# Reading a nanobody interface on a bacterial STAS/SEC14 domain-containing protein

The target, a bacterial STAS/SEC14 domain-containing protein: MQEITFITYKGVRILYEDLENAKQEDVLPWIERAKGVIRSQPEKSVLALLNVKNAKFDTEVTAALKEFAKGNEPYVKFAAVYGIEGLKEIIFKSVLTFTGRKNLVLCKTLEEAKDILASKV

The starting nanobody: QVQLVESGGGLVQAGGSLRLSCAASGYTSSIAVTGWYRQAPGKERELVAGILRDGSFTYYADSVKGRFTISRDNAKNTVYLQMNSLKPEDTAVYYCAAADPGDLDKVYWGQGTQVTVSS

Predicted complex (target, then binder):
């Protein structure tokens, strides 16, 4: 459920960051594991897919994910996020605007996220 | 524990203006983000504007950009939607909604206020 693994999609290696249905208490331990995986990769090499569908967020978890994403920037070539809707989208868009990152997009479906990432090789 | 009350709706001619208010009461320090949704008859409710608690970021749907302005007065625990250059397509029930910082999926809703824009 709360996993981090490499998958192959259309011949492209994607880091699948699975927080689907995560509770607030699951996110911080997952972040610590995910740091180890992502930040051991070559610079600008990771194609990351973050799935937060039905994940439970509070502002503490949101702040932790913001710092996690900022620290990952040297290692990530491109990132796609799936599972953000409604008022949560406002919060996540504010993070994107604040950081100035152009290599991260919000996606409406998991398939769209995978297709976008596969296009970035 | 959070109650939202909208006001300021009404009937207005096309090209006119209205200002909607969303007054929050209860544990209002626990609001992370406030938004305005609208729902026209037979259509799905859509998010049209939003603002972070600290006012540092605002969101607008493409259909209202340049015509609507969201703002907040923290001393009054009130969020405003200034609607200018109104069109018949803006006719809808407008709902104020706020997300809880402890659970961003826990959304408080107001009862709604009708906006009708006549030709």
């Amino acid at each position: 459920m709360q996993e981090i693994t490499f998958i192959t999609y259309k011949g492209v290696r994607i880091l699948y960051e699975d927080l689907e249905n995560a509770k607030q208490e699951d996110v911080l331990p997952w972040i610590e594991r995910a740091k180890g995986v992502i930040r051991s990769q070559p610079e600008k090499s990771v194609l990351a897919l973050l799935n937060v569908k039905n994940a439970k967020f509070d502002t503490e978890v949101t702040a932790a994910l913001k710092e996690f994403a900022k620290g990952n920037e040297p290692y990530v070539k491109f990132a796609a996020v799936y599972g953000i809707e409604g008022l949560k989208e406002i919060i996540f868009k504010s993070v994107l605007t604040f950081t100035g990152r152009k290599n991260l997009v919000l996606c409406k479906t998991l398939e769209e996220a995978k297709d976008i990432l596969a296009s970035k090789v | 524990q959070v109650q939202l009350v909208e006001s300021g709706g009404g009937l207005v001619q096309a090209g006119g203006s209205l200002r909607l208010s969303c007054a929050a009461s209860g544990y209002t320090s626990s609001i992370a983000v406030t938004g305005w949704y609208r729902q026209a008859p037979g259509k799905e409710r859509e998010l049209v504007a939003g603002i972070l608690r600290d006012g540092s970021f605002t969101y607008y749907a493409d259909s209202v950009k340049g015509r609507f302005t969201i703002s907040r007065d923290n001393a009054k625990n009130t969020v405003y939607l200034q609607m200018n250059s109104l069109k018949p397509e803006d006719t809808a029930v407008y709902y104020c909604a706020a997300a809880d910082p402890g659970d961003l999926d826990k959304v408080y809703w107001g009862q709604g206020t009708q906006v009708t824009v006549s030709s």

The site combined a largely helical stretch of the target, G86 to T97, with its A55 to D58 loop and nearby helical residues such as Q24 and T59. At the start, binder CDR1, CDR2 and framework residues gathered around the target's hydrophobic L87, I90 and I91. CDR3 also covered L87 and reached the loop, while its D105 formed a salt bridge with target K88.

Residues are numbered sequentially along each chain, without an antibody numbering scheme. All structures were predicted by computer, and all outcomes were calculated from their interfaces rather than measured. Each round modified the reference, meaning the best design up to that point.

## The binder loops around the target helix

Round 1 made the CDR2 replacements F57V and T58E, and predicted binding was essentially unchanged, so the reference stayed. The binder's F57 had lain against target I90, K93, S94 and T97, whereas the smaller valine reached only K93 and S94. Neither threonine nor glutamate at binder position 58 made a lasting contact. The aromatic ring therefore seemed dispensable.

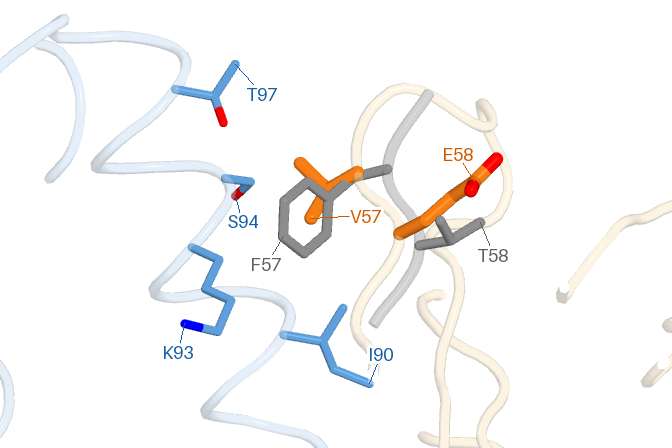
Binder replacements F57V and T58E beside target I90, K93, S94 and T97, with old side chains gray, new ones orange and target residues blue. Only one of the repeated predictions is pictured each time, with dashes for its possible hydrogen bonds; only those that persist from model to model count as bonds in the text.

Round 2 paired V33D in CDR1 with G102A in CDR3, and the variant scored below the reference. Binder V33 had nestled against target L87, I90 and I91, but aspartate only grazed L87 and I91, and binder L47 and Y59 lost their hold on I90. Binder A102 kept the backbone hydrogen bond to target Q24. A charge against a hydrophobic patch was the likelier culprit, though it was not tested alone.

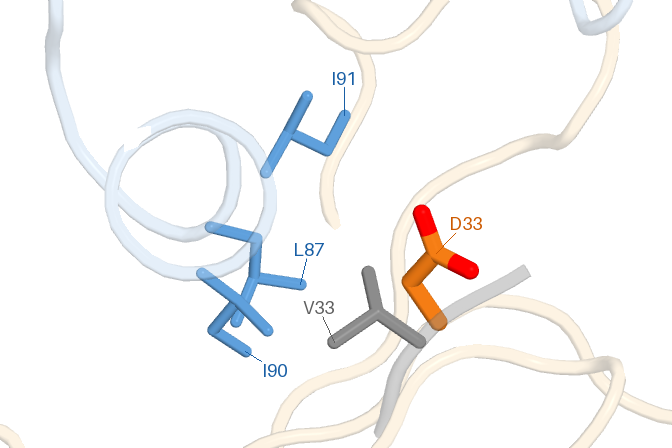
Binder V33D with target L87, I90 and I91.

Round 3 combined G50I and L52R in CDR2 with A98T in CDR3, and was predicted to impair binding severely. Binder G50 and A98 had only brushed target I90 and L87, respectively, while L52 rested on I91. The variant could not be placed reliably on the target. All three side chains grew, so crowding was plausible.

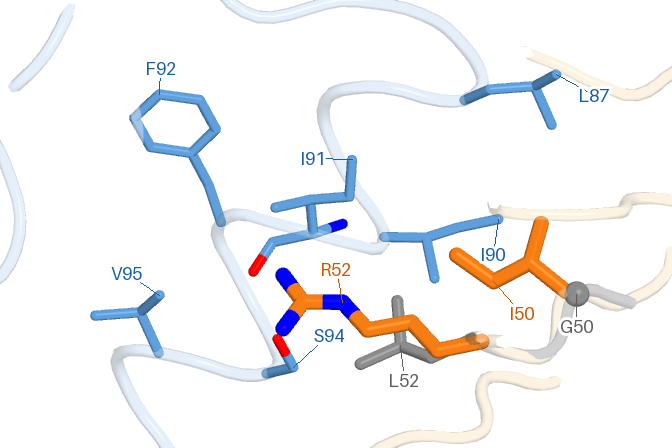
Binder L52R and G50I, laid onto the earlier pose, with target L87, I90, I91, F92, S94 and V95.

In round 4, the CDR3 replacements A97I and D103Q ranked far worse. Binder A97 had been at the edge of target L87, and D103 had skimmed target Q24, K56, F57 and D58. No dependable complex emerged, and such faint starting contacts did not explain the loss.

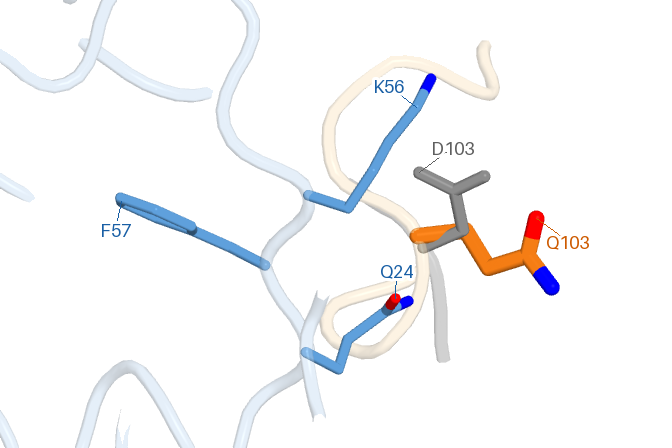
Binder D103Q, laid onto the earlier pose, with target Q24, K56 and F57.

Round 5 brought L52D and F57L to CDR2, a pair expected to hurt greatly. It removed the leucine lying on target I91 and the ring spanning target I90 to T97, and the binding arrangement became uncertain. Since valine had been tolerated at binder position 57, suspicion fell more on the short, charged aspartate.

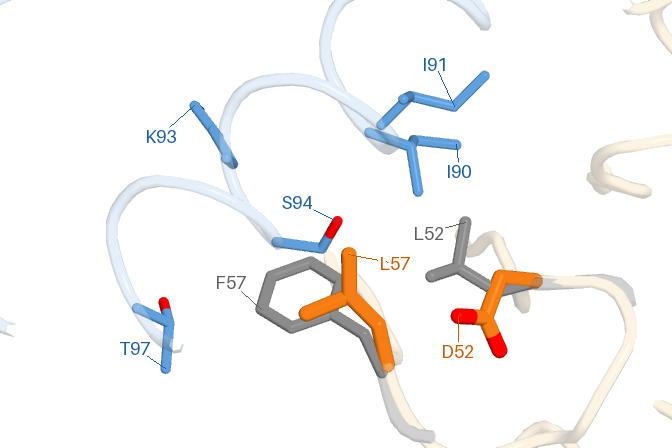
Binder F57L and L52D, laid onto the earlier pose, with target I90, I91, K93, S94 and T97.

## The neighborhood of target T59

With P101K and G102K in CDR3, round 6 improved the modelled interface and supplied a new reference. The lysines preserved the backbone hydrogen bonds from binder position 101 to target T59 and from 102 to target Q24, and binder L104 gained packing against target D58. Positive charge near that aspartate, or an altered loop shape, may have helped, although no new salt bridge appeared.

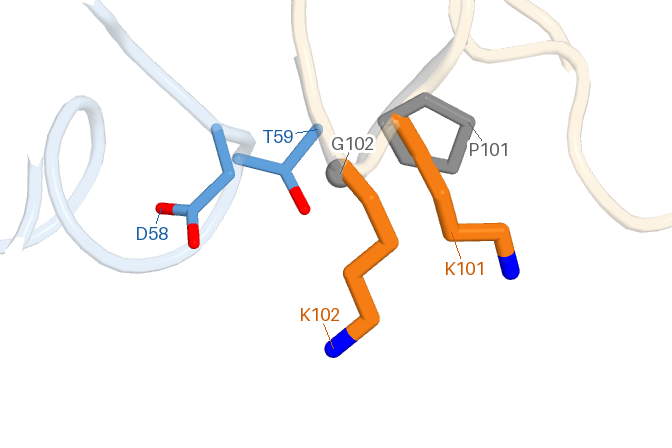
Binder G102K and P101K with target D58 and T59.

Round 7 introduced A32Y in CDR1, F57V in CDR2 and D103N in CDR3. The variant scored above the reference and took its place. Where binder A32 had scarcely reached target T59 and I91, tyrosine settled against both. Binder V57 again covered less of the helix than phenylalanine, but neighboring T58 gained a backbone hydrogen bond to target K93. Binder N103 remained peripheral. A ring filling spare room was an attractive explanation, but the three replacements shared the credit.

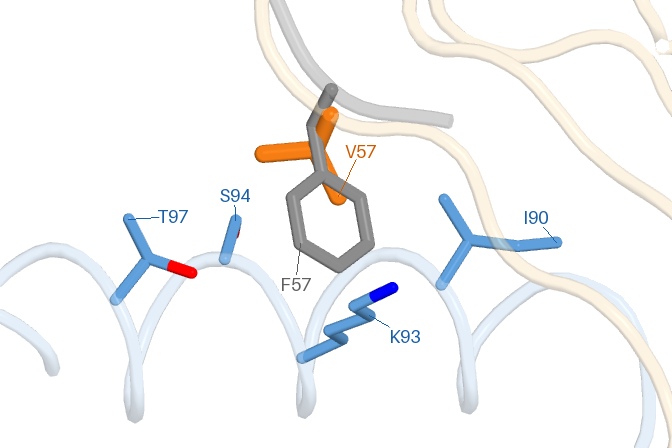
Binder F57V with target I90, K93, S94 and T97.

## CDR2 along the helix face

The modelled interface deteriorated sharply in round 8, with L52F and T58I. Binder L52 had by now shifted onto target I90, and phenylalanine extended that contact to I91 and S94. However, the hydrogen bond from binder position 58 to target K93 vanished, as did the packing of binder V57 on K93 and V33 on I91. Wider contact at one position had apparently come at its neighbors' expense.

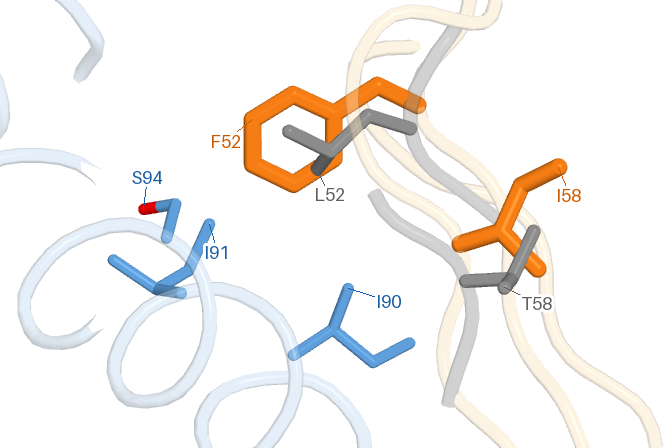
Binder L52F and T58I with target I90, I91 and S94.

Round 9 tested L52E alone, which was predicted to improve binding and became the reference. Binder position 52 traded packing on target I90 for a hydrogen bond to target S94. Binder V57, Y59 and A99 gained contact with target T97, E89 and L87, respectively, though binder V33 left I91 and L47 left I90. Glutamate probably suited this boundary between hydrophobic and polar surface, offering a hydrogen-bond acceptor with more reach than the aspartate of round 5.

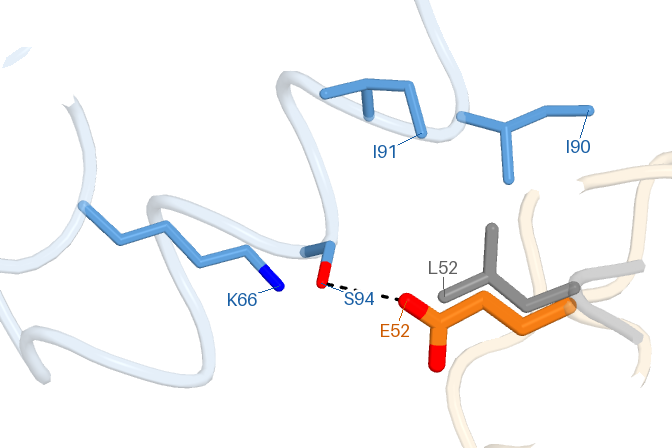
Binder L52E with target K66, I90, I91 and S94.

Round 10 changed the adjacent residue with I51Y and ranked worse. Both side chains lay only marginally against target I90. Elsewhere, binder V33 and L47 gained packing, while A99 lost it on target L87 and K101 on target T59. The effect was probably indirect, perhaps through the way the bulkier ring fitted within the nanobody.

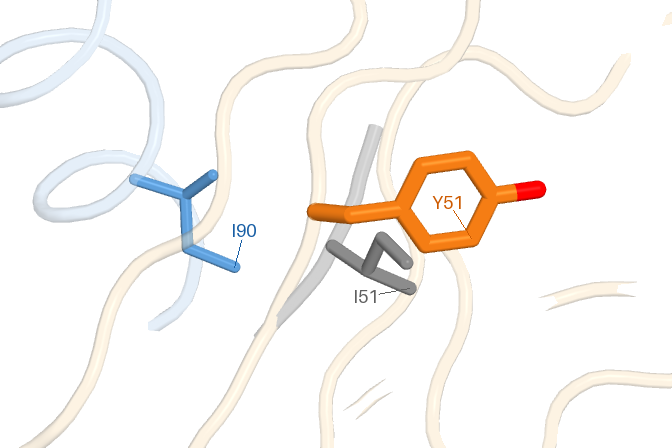
Binder I51Y with target I90.

## CDR3 between target L87 and the loop

D100L, in round 11, made no real difference to predicted binding, and the reference was retained. Neither aspartate nor leucine at this binder position engaged the target consistently, so the added hydrophobic surface apparently had nothing to cover.

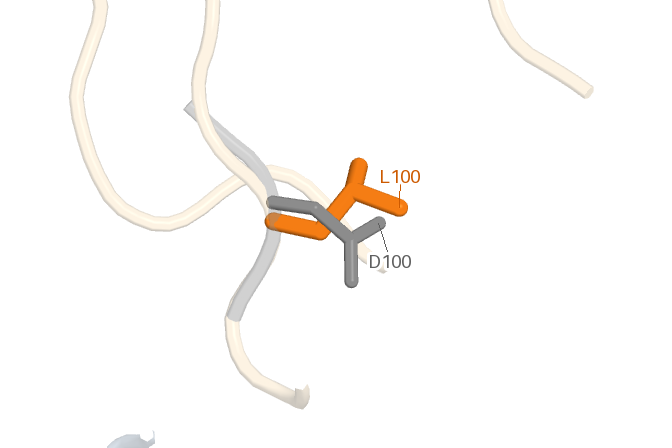
Binder D100L, with no target residue close enough to be drawn.

Round 12 made the replacement A98P, which scored far below the reference. The binder's slight contact with target L87 at this position disappeared, along with packing of binder A99 on L87, K101 on target T59 and L104 on target K88. Proline restricts the backbone and lacks an amide hydrogen, so it may have distorted CDR3 from its base.

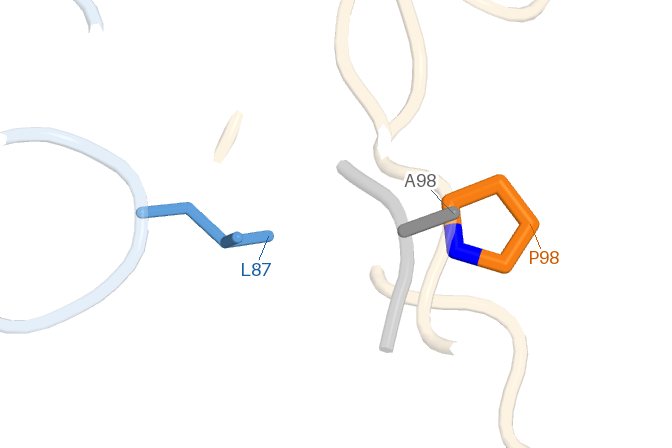
Binder A98P with target L87.

N103I followed in round 13 and was expected to hurt. Binder N103 had lightly touched target F57 and D58, whereas isoleucine brushed only F57, and binder L104 came away from target K88. A branched hydrophobic residue may have fitted this partly polar edge poorly, unsettling its neighbor.

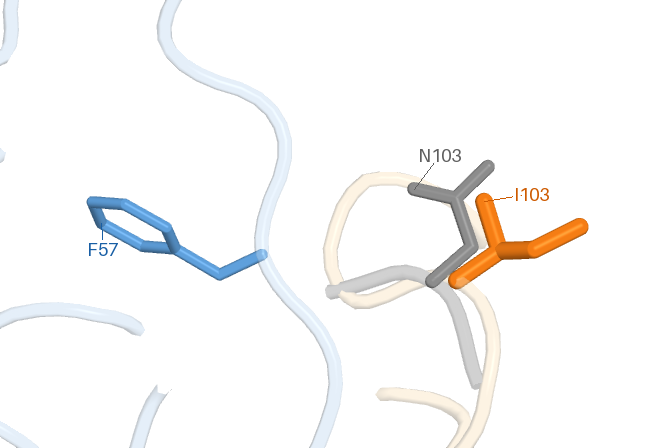
Binder N103I with target F57.

## The hydrophobic patch and its charged rim

Round 14 changed all three CDRs through V33W, E52T and K101R, and the variant ranked far worse. In the reference, binder V33 lay on target I90, E52 hydrogen-bonded to target S94, and K101 held target T59. The variant yielded no trustworthy pose. Tryptophan may have been too large and threonine too short, but their effects could not be separated from arginine's.

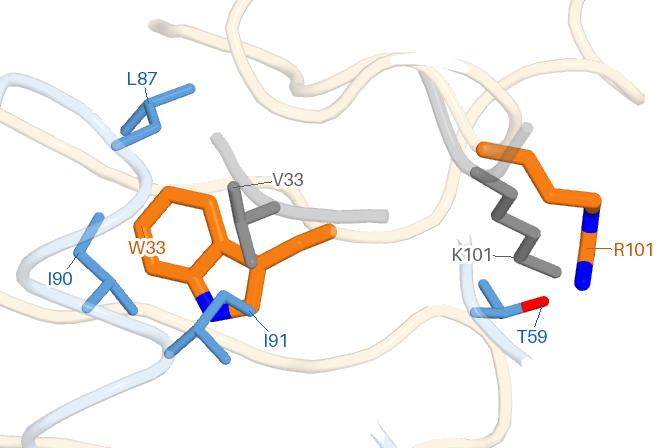
Binder V33W and K101R, laid onto the earlier pose, with target T59, L87, I90 and I91.

In round 15, G35D in CDR1 with K101G and D105T in CDR3 was predicted to impair binding greatly. Binder G35 had sat just off target L87 and I90, and D105 had been forming salt bridges with target K56 and K88. No reliable complex was found. Placing charge by the hydrophobic patch, removing it beside the lysines, and losing the side chain on target T59 could each have contributed.

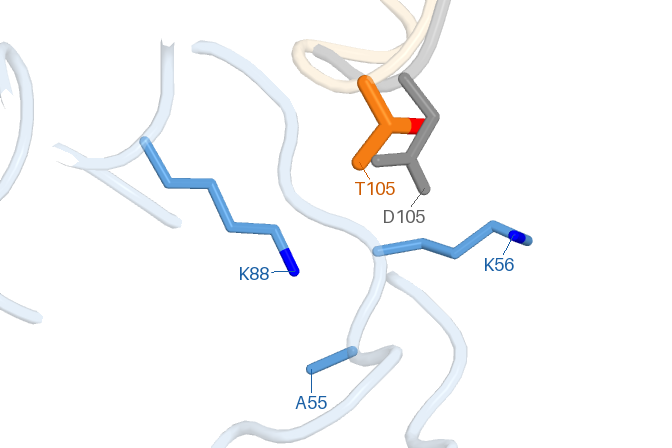
Binder D105T, laid onto the earlier pose, with target A55, K56 and K88.

Round 16 combined G35V in CDR1, Y59E in CDR2 and D105N in CDR3, and it too scored far below the reference. Binder Y59 had hydrogen-bonded to target E89 and lain against E89 and I90, so glutamate risked repulsion. Asparagine lacked the charge for the lysine salt bridges, and valine added bulk near target L87 and I90. With the pose again uncertain, these remained inferences.

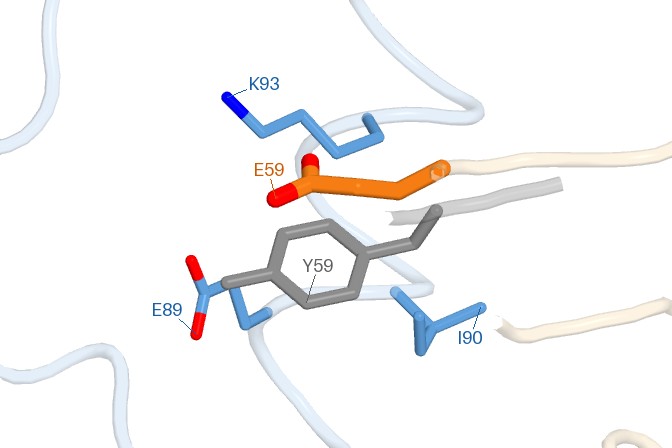
Binder Y59E, laid onto the earlier pose, with target E89, I90 and K93.

## The whole interface

The best design was the reference from round 9, carrying A32Y, L52E, F57V, P101K, G102K and D103N. It ranked far better than the start, and its interface was predicted with confidence.

Its sequence: QVQLVESGGGLVQAGGSLRLSCAASGYTSSIYVTGWYRQAPGKERELVAGIERDGSVTYYADSVKGRFTISRDNAKNTVYLQMNSLKPEDTAVYYCAAADKKNLDKVYWGQGTQVTVSS

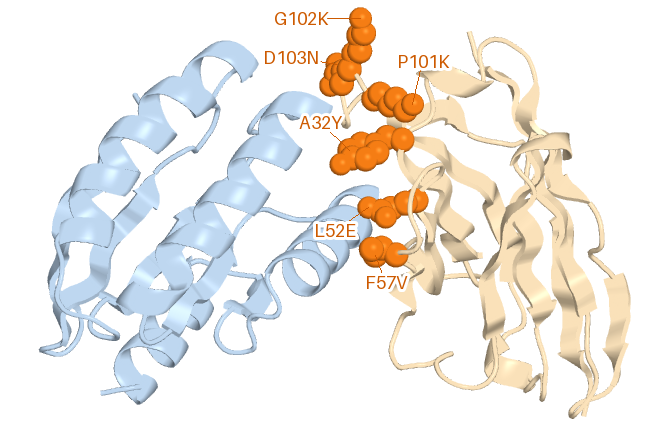
The final complex, with the target pale blue, the binder pale orange and side chains that differ from the start as orange spheres.

The predictions favored hydrophobic cover for target L87, I90 and I91, supplied by binder Y32, V33, Y37, L47, Y59, A99, L104 and V107. Around that core they favored matched polar partners: binder E52 for target S94, Y59 for target E89, and a negative D105 for target K56 and K88. Backbone hydrogen bonds joined binder T58, K101 and L104 to target K93, T59 and F57, respectively. Valine sufficed at binder position 57, and position 100 accepted either residue tried.

The predictions argued most directly against binder replacements A98P, I51Y and N103I. More tentatively, since the evidence came from combined replacements, they favored keeping binder positions 35, 50 and 97 small, avoiding charge or great bulk at 33, and preserving the charge at 105.